# Mutating a nanobody against a Mailhella LysR regulator

The target was a LysR family transcriptional regulator from Mailhella, possibly just one domain of it.

Target sequence: MKIPVKVRYRLWLECENEYVFGNGVAALLLGVEELGSLKKAAESLDMPYRGAWGRIHKAEKALGIALLDRPSDRQKGVTLTEDGRRLLEFFQRVDGQCGDHLARCLEEENPEYFEIDGIGH

Starting nanobody, numbered sequentially: QVQLVESGGGSVQAGGSLRLSCAASGTTSGIRLMGWFRQAPGKEREGVAALYFGLGLIYYADSVKGRFTVSLDNAKNTVYLQMNSLKPEDTALYYCAASRRARVISKGDTDGFYWGQGTQVTVSA

Backbone model:
Amino acid sequence: MKIPVKVRYRLWLECENEYVFGNGVAALLLGVEELGSLKKAAESLDMPYRGAWGRIHKAEKALGIALLDRPSDRQKGVTLTEDGRRLLEFFQRVDGQCGDHLARCLEEENPEYFEIDGIGH
Amino acid sequence: QVQLVESGGGSVQAGGSLRLSCAASGTTSGIRLMGWFRQAPGKEREGVAALYFGLGLIYYADSVKGRFTVSLDNAKNTVYLQMNSLKPEDTALYYCAASRRARVISKGDTDGFYWGQGTQVTVSA
């Protein structure tokens, strides 16, 4: 009987040896694009809204760029800056390429003691 | 190669419930996104609900929030769509979809998706 396993990895960006951008910040930025506001993104992630802003601010400070744009019209929600969208796209592209390669590697494996199983990353 | 097999469609009266299932097989490692789309007669296909794996984000269309729940059973490689309080407006062909990329579903970005064959959901008044 083979042991069912799921193969996982993580990708993150560091600046000056500090973690600055990974799945957490990416999920918030994607959530702003997908759901229309940071509040909705935070709710979807079961994360306090203040905490979501804290993660964004920490990443922005470490990177030296703005990731979200706060319009002067307070009735409008935040949006990604051009830099924020480019960084999200970069992260997703590299992460997706890593996942594609992992999938190809696992297709070539037939490990004796493990059954490769599971959906996702 | 990823294969998606839907089940659970059918006919119900308004206010009823259905649970759709989508079993994934093949090379499922590296899938970033699985979810459900629907297409009603005379309308464009729209995203209904999706799970973003690794990121933890869950998407729901505004029209289904609070009524539909998307979930994953890891042991069975199966994504479910629990549909409660169904309305005639929910009548559509429902497709399971998967992607190795975290696409923005609300903007209709489905480039490179794997698709199931679809399962019909009909809700009578």
């Amino acid at each position: 009987m083979k042991i069912p396993v799921k193969v996982r990895y993580r990708l993150w960006l560091e600046c000056e040896n500090e973690y600055v951008f990974g799945n957490g910040v990416a999920a918030l930025l994607l959530g702003v694009e997908e759901l229309g506001s940071l509040k909705k993104a935070a709710e979807s992630l079961d994360m306090p809204y203040r905490g979501a802003w804290g993660r964004i601010h920490k990443a922005e400070k470490a990177l030296g760029i703005a990731l979200l744009d706060r319009p002067s019209d307070r009735q409008k929600g935040v949006t990604l800056t051009e830099d924020g969208r480019r960084l999200l796209e970069f992260f997703q592209r590299v992460d997706g390429q890593c996942g594609d390669h992992l999938a190809r590697c696992l297709e070539e494996e037939n490990p004796e003691y493990f059954e490769i199983d599971g959906i996702g990353h | 190669q990823v294969q998606l097999v839907e089940s659970g469609g059918g006919s119900v009266q308004a206010g009823g419930s259905l649970r759709l299932s989508c079993a994934a097989s093949g090379t499922t490692s590296g899938i970033r996104l699985m979810g459900w789309f629907r297409q009603a007669p005379g309308k464009e296909r729209e995203g209904v609900a999706a799970l973003y794996f690794g990121l933890g984000l869950i998407y729901y269309a505004d029209s289904v929030k609070g009524r539909f729940t998307v979930s994953l059973d890891n042991a069975k490689n199966t994504v479910y769509l629990q549909m409660n309080s169904l309305k005639p407006e929910d009548t559509a062909l429902y497709y399971c979809a998967a992607s190795r990329r975290a696409r923005v579903i609300s903007k209709g970005d489905t480039d490179g998706f794997y698709w199931g064959q679809g399962t019909q959901v009909t809700v009578s008044a």

All structures and changes in binding described here were predicted, not measured.

## Trial 1: R100G

The nanobody's R100, in CDR3, only grazed target residues G96, D100 and A103. Replacing it with glycine reduced predicted binding. G100 made no steady contact, and CDR1 lost backbone hydrogen bonds to the target's G120. Glycine's flexibility may have unsettled the loop.

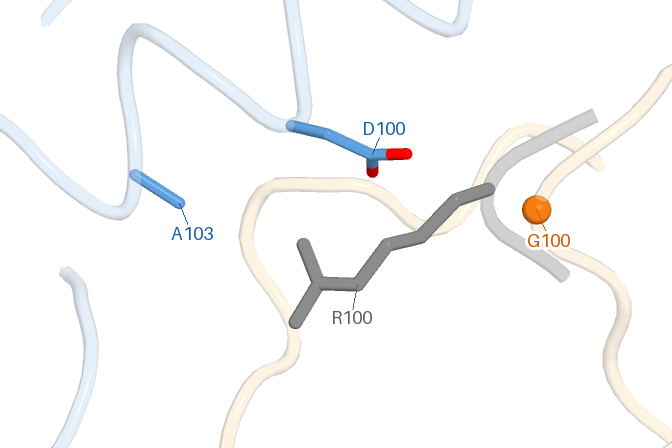
R100G near target D100 and A103, with the old side chain gray, the new one orange and target residues blue. Each close-up shows one of several predicted models, with close polar atoms joined by dashes; the text goes by what most predictions agree on, which may be fewer bonds.

## Trial 2: L57R

L57, in CDR2, packed against the target's L30, G31 and L45. Predicted binding was essentially unchanged with arginine. R57 kept that packing and added a salt bridge to target E34, while CDR1 lost some hydrogen bonds. Arginine's long aliphatic stem probably stood in for leucine.

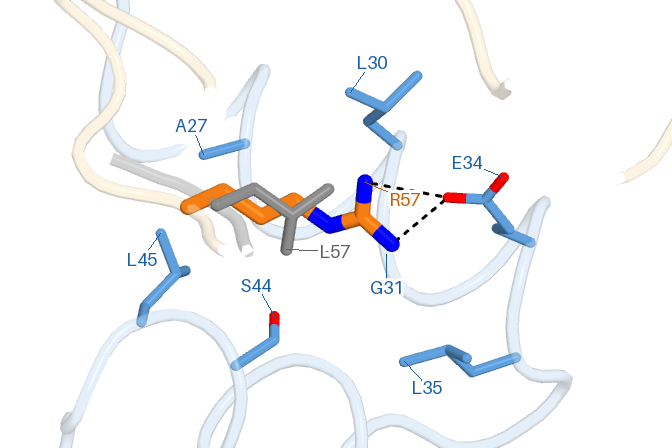
L57R with target A27, L30, G31, E34, L35, S44 and L45.

## Trial 3: V104N

CDR3's V104 rested on target E33 and E34. Asparagine made no real difference to predicted binding. It still packed on E34 and now hydrogen-bonded to E33, apparently an even trade of packing for a polar contact.

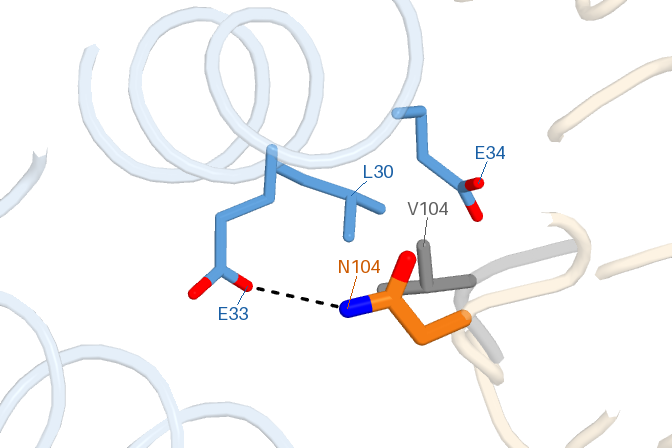
V104N beside target L30, E33 and E34.

## Trial 4: Y59E

Y59, in CDR2, lay against the target's E34. With glutamate there, predicted binding was sharply reduced. The complex could not be modelled reliably, so the new contacts were unknown. Losing the ring and placing a negative charge beside E34 were both plausible causes.

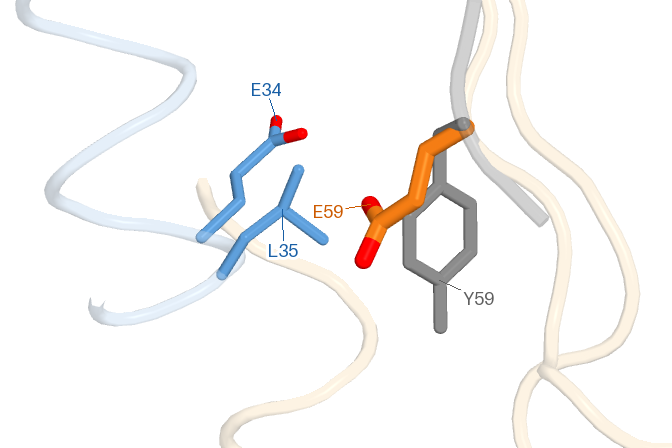
Y59E near target E34 and L35.

## Trial 5: I105N

I105, in CDR3, packed on target E34 and hydrogen-bonded to it through the backbone. Asparagine greatly reduced predicted binding. The hydrogen bond survived, but the packing disappeared, the nanobody shifted and CDR1 lost contacts with target I119 and G120. The hydrophobic side chain may have helped seat CDR3.

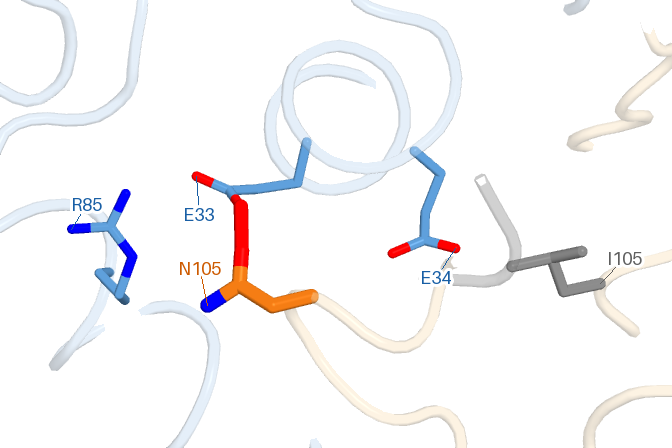
I105N with target E33, E34 and R85, the old binder overlaid on the new pose.

## Trial 6: A102N

CDR3's A102 made a backbone hydrogen bond to the target's Q92. Predicted binding improved with asparagine, and this became the best design so far. N102 packed on target L30 in place of that bond, though later models showed it hydrogen-bonding to Q92. The larger side chain probably reached surface that alanine could not.

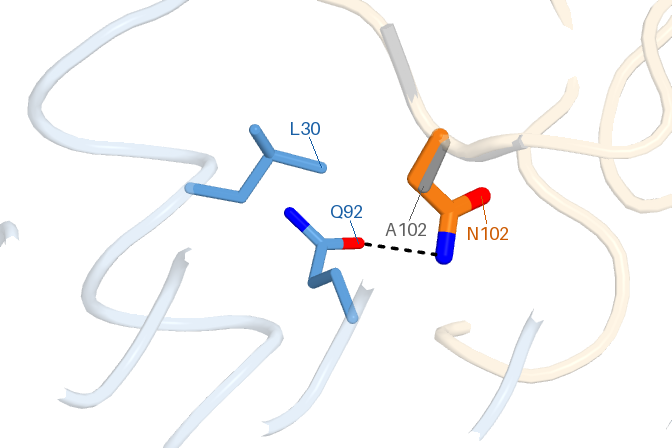
A102N with target L30 and Q92.

## Trial 7: V104L

In the A102N design, V104 still packed on target E33 and E34. Leucine improved predicted binding and was carried forward. It added packing on target L30, and the nanobody's S106 gained a hydrogen bond to E34, although its K107 lost a salt bridge to E33. Reaching the hydrophobic L30, which neither valine nor asparagine did, likely explained the gain.

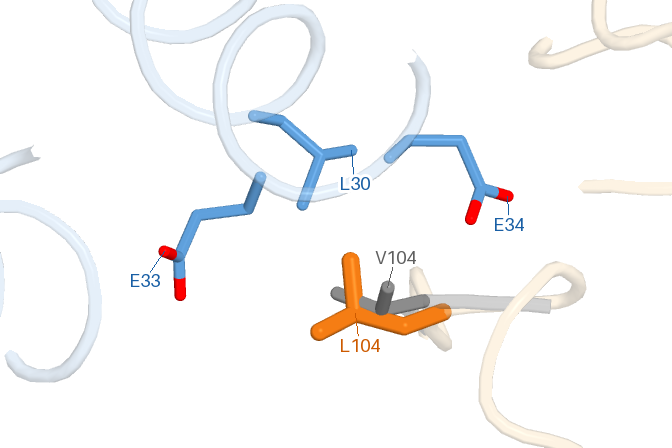
V104L against target L30, E33 and E34.

## Trial 8: I31L

The best design so far, A102N/V104L, had CDR1's I31 packed on the target's I119. Swapping it for leucine left predicted binding about the same. L31 only brushed I119, suggesting that close packing here mattered little.

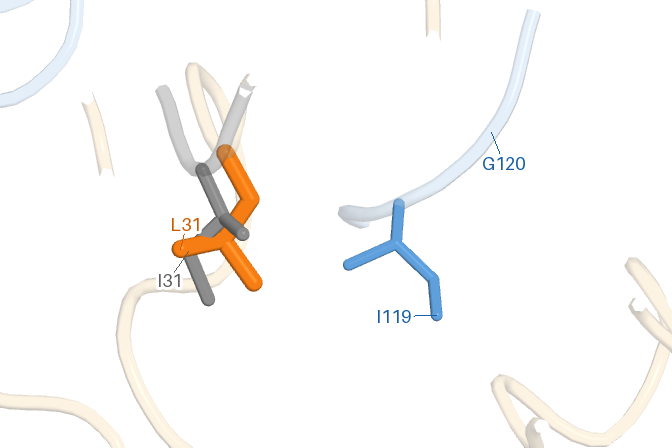
I31L near target I119 and G120.

## Trial 9: I105N

This mutation was retried in A102N/V104L, where I105 made a backbone hydrogen bond to target E34. Predicted binding was again heavily reduced. N105 hardly met E34, and CDR1 lost hydrogen bonds to target G118, G120 and D95. New contacts from the nanobody's R103 to L30 and E33 did not compensate. In both backgrounds, isoleucine seemed to support the wider interface.

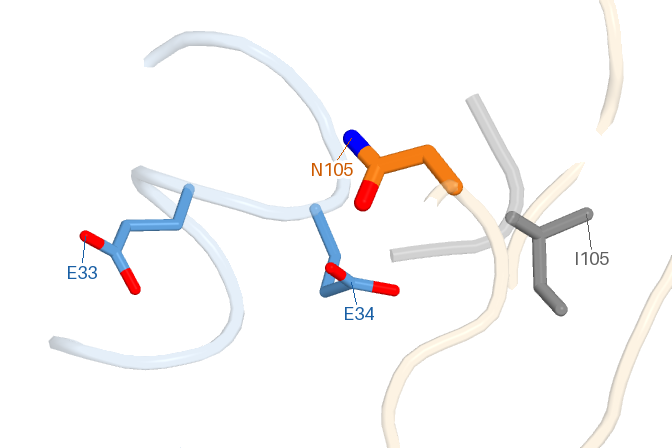
I105N with target E33 and E34, the old binder overlaid on the new pose.

## Trial 10: L104T

The nanobody's L104 covered target L30, E33 and E34. Threonine reduced predicted binding. Only the E34 contact remained, and CDR1 loosened too. Like valine and asparagine, threonine appeared too short to reach L30.

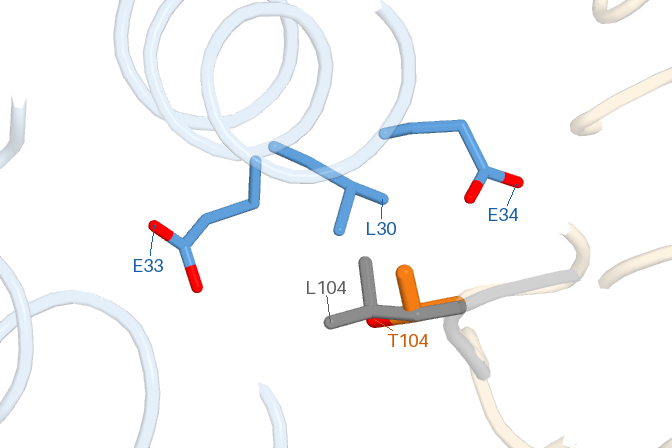
L104T beside target L30, E33 and E34.

## Trial 11: L57A

CDR2's L57 now packed on target L30, G31, E34 and L45. Trimming it to alanine caused a large reduction in predicted binding. A57 merely skimmed L45, and the neighboring I58 lost its backbone hydrogen bond to target S44. A new salt bridge from the nanobody's D62 to target K40 did not offset this. Since arginine was tolerated, the site probably needed nonpolar bulk more than leucine specifically.

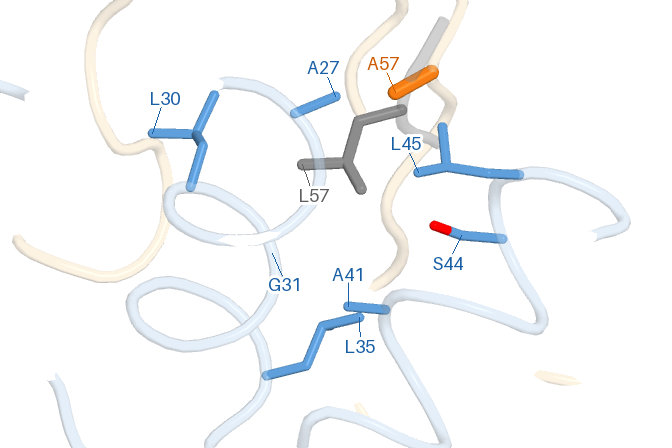
L57A with target A27, L30, G31, L35, A41, S44 and L45.

## Trial 12: R101I

R101, in CDR3, packed on target G96, hydrogen-bonded to its backbone and formed a salt bridge with D100. Predicted binding was strongly reduced by isoleucine. I101 found no lasting contact, and the adjacent N102 lost its hydrogen bond to target Q92. This polar patch likely needed arginine's reach and charge.

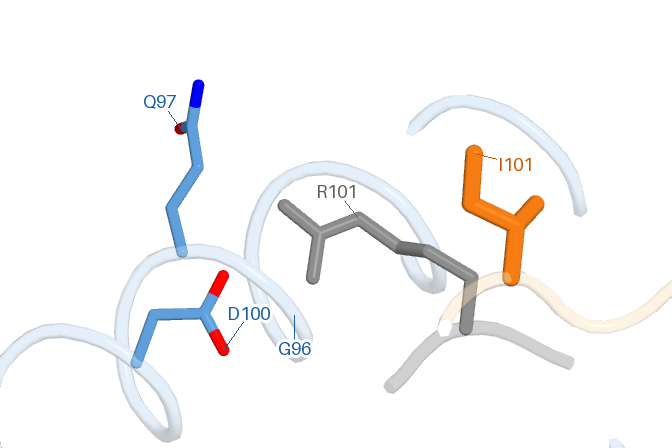
R101I near target G96, Q97 and D100.

## Trial 13: I58V

CDR2's I58 hydrogen-bonded to target S44 through its backbone. With valine, predicted binding held steady. The bond persisted, as expected for a contact that did not involve the side chain.

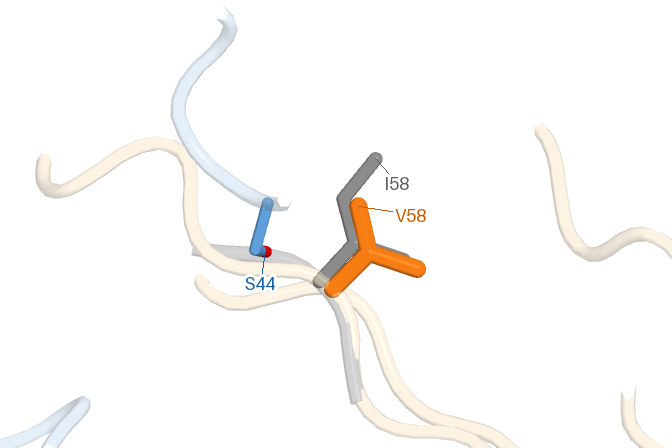
I58V beside target S44.

## Trial 14: T28N

T28, in CDR1, hydrogen-bonded to the backbone of target G118 and packed on I119. Asparagine left predicted binding effectively unchanged. N28 made only glancing contact with either, so those interactions seemed dispensable.

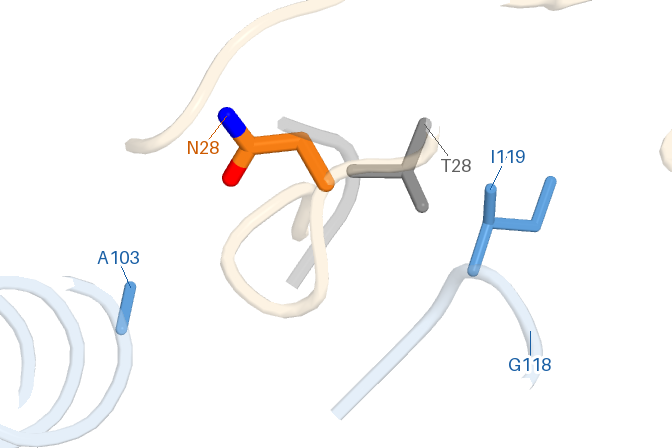
T28N with target A103, G118 and I119.

## Trial 15: R32K

CDR1's R32 hydrogen-bonded to target Y9 and the D95 backbone, packed on D95 and H121, and formed a salt bridge with D95. There was no appreciable change in predicted binding with lysine. K32 kept the Y9 bond and the D95 packing and salt bridge, suggesting that either long, positive side chain served.

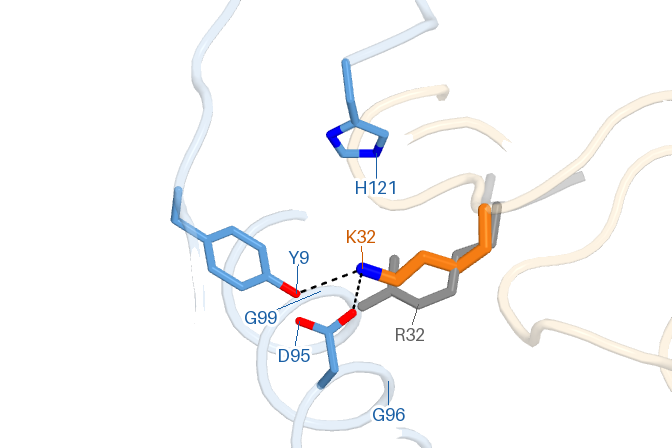
R32K among target Y9, D95, G96, G99 and H121.

## Trial 16: S29F

S29, in CDR1, made only faint contact with target A103, L106, G118 and G120. Phenylalanine improved predicted binding and was kept. Its ring packed against target V7, Y9, G99, L102, A103, L106 and H121, probably filling a largely hydrophobic pocket that serine had left open. Elsewhere, the nanobody's K65 came close to the like-charged target K40.

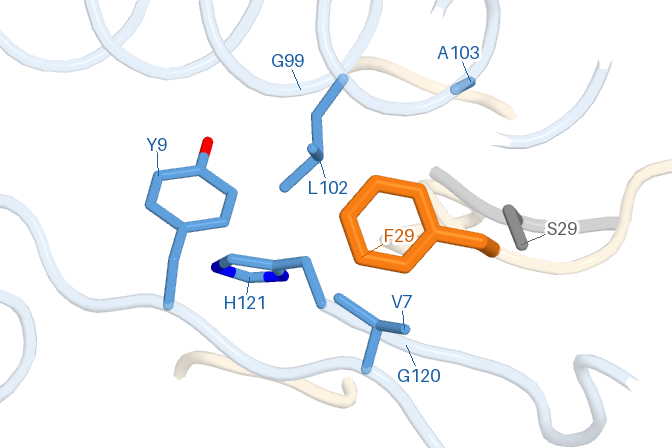
S29F among target V7, Y9, G99, L102, A103, G120 and H121.

## The best design

The best design overall was S29F/A102N/V104L. Its predicted binding was greatly improved over the start, and its interface was modelled with confidence.

Final sequence: QVQLVESGGGSVQAGGSLRLSCAASGTTFGIRLMGWFRQAPGKEREGVAALYFGLGLIYYADSVKGRFTVSLDNAKNTVYLQMNSLKPEDTALYYCAASRRNRLISKGDTDGFYWGQGTQVTVSA

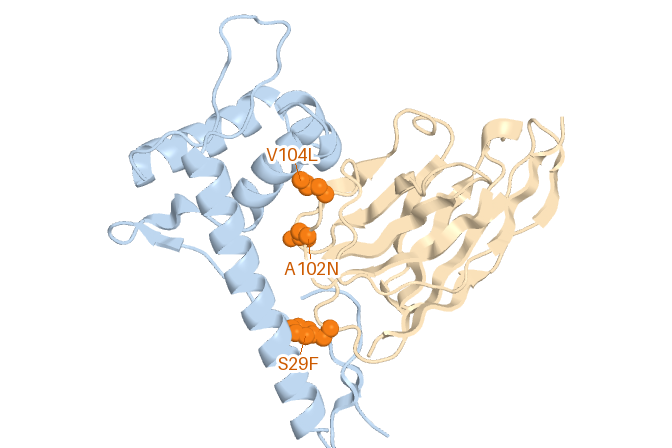
The final complex, with the target pale blue, the nanobody pale orange and the mutated side chains as orange spheres.

## What this target wants from a binder

The predictions favored side chains large enough to reach the target's hydrophobic surfaces: phenylalanine at nanobody position 29 for the pocket around V7, L102 and L106, leucine at 104 for L30, and a long side chain at 57 across L30, G31 and L45. Asparagine was preferred to alanine at 102, near target L30 and Q92.

They also favored keeping the nanobody's Y59 and I105 by target E34, and its R101 opposite target D100. At position 32, arginine or lysine could pair with target D95, while 28, 31 and 58 tolerated the modest changes tried.

The choices to avoid, by these predictions, were alanine at 57, glutamate at 59, glycine at 100, isoleucine at 101, threonine at 104 and asparagine at 105. An added salt bridge or hydrogen bond did not by itself guarantee better predicted binding; each mutation that was kept brought new packing.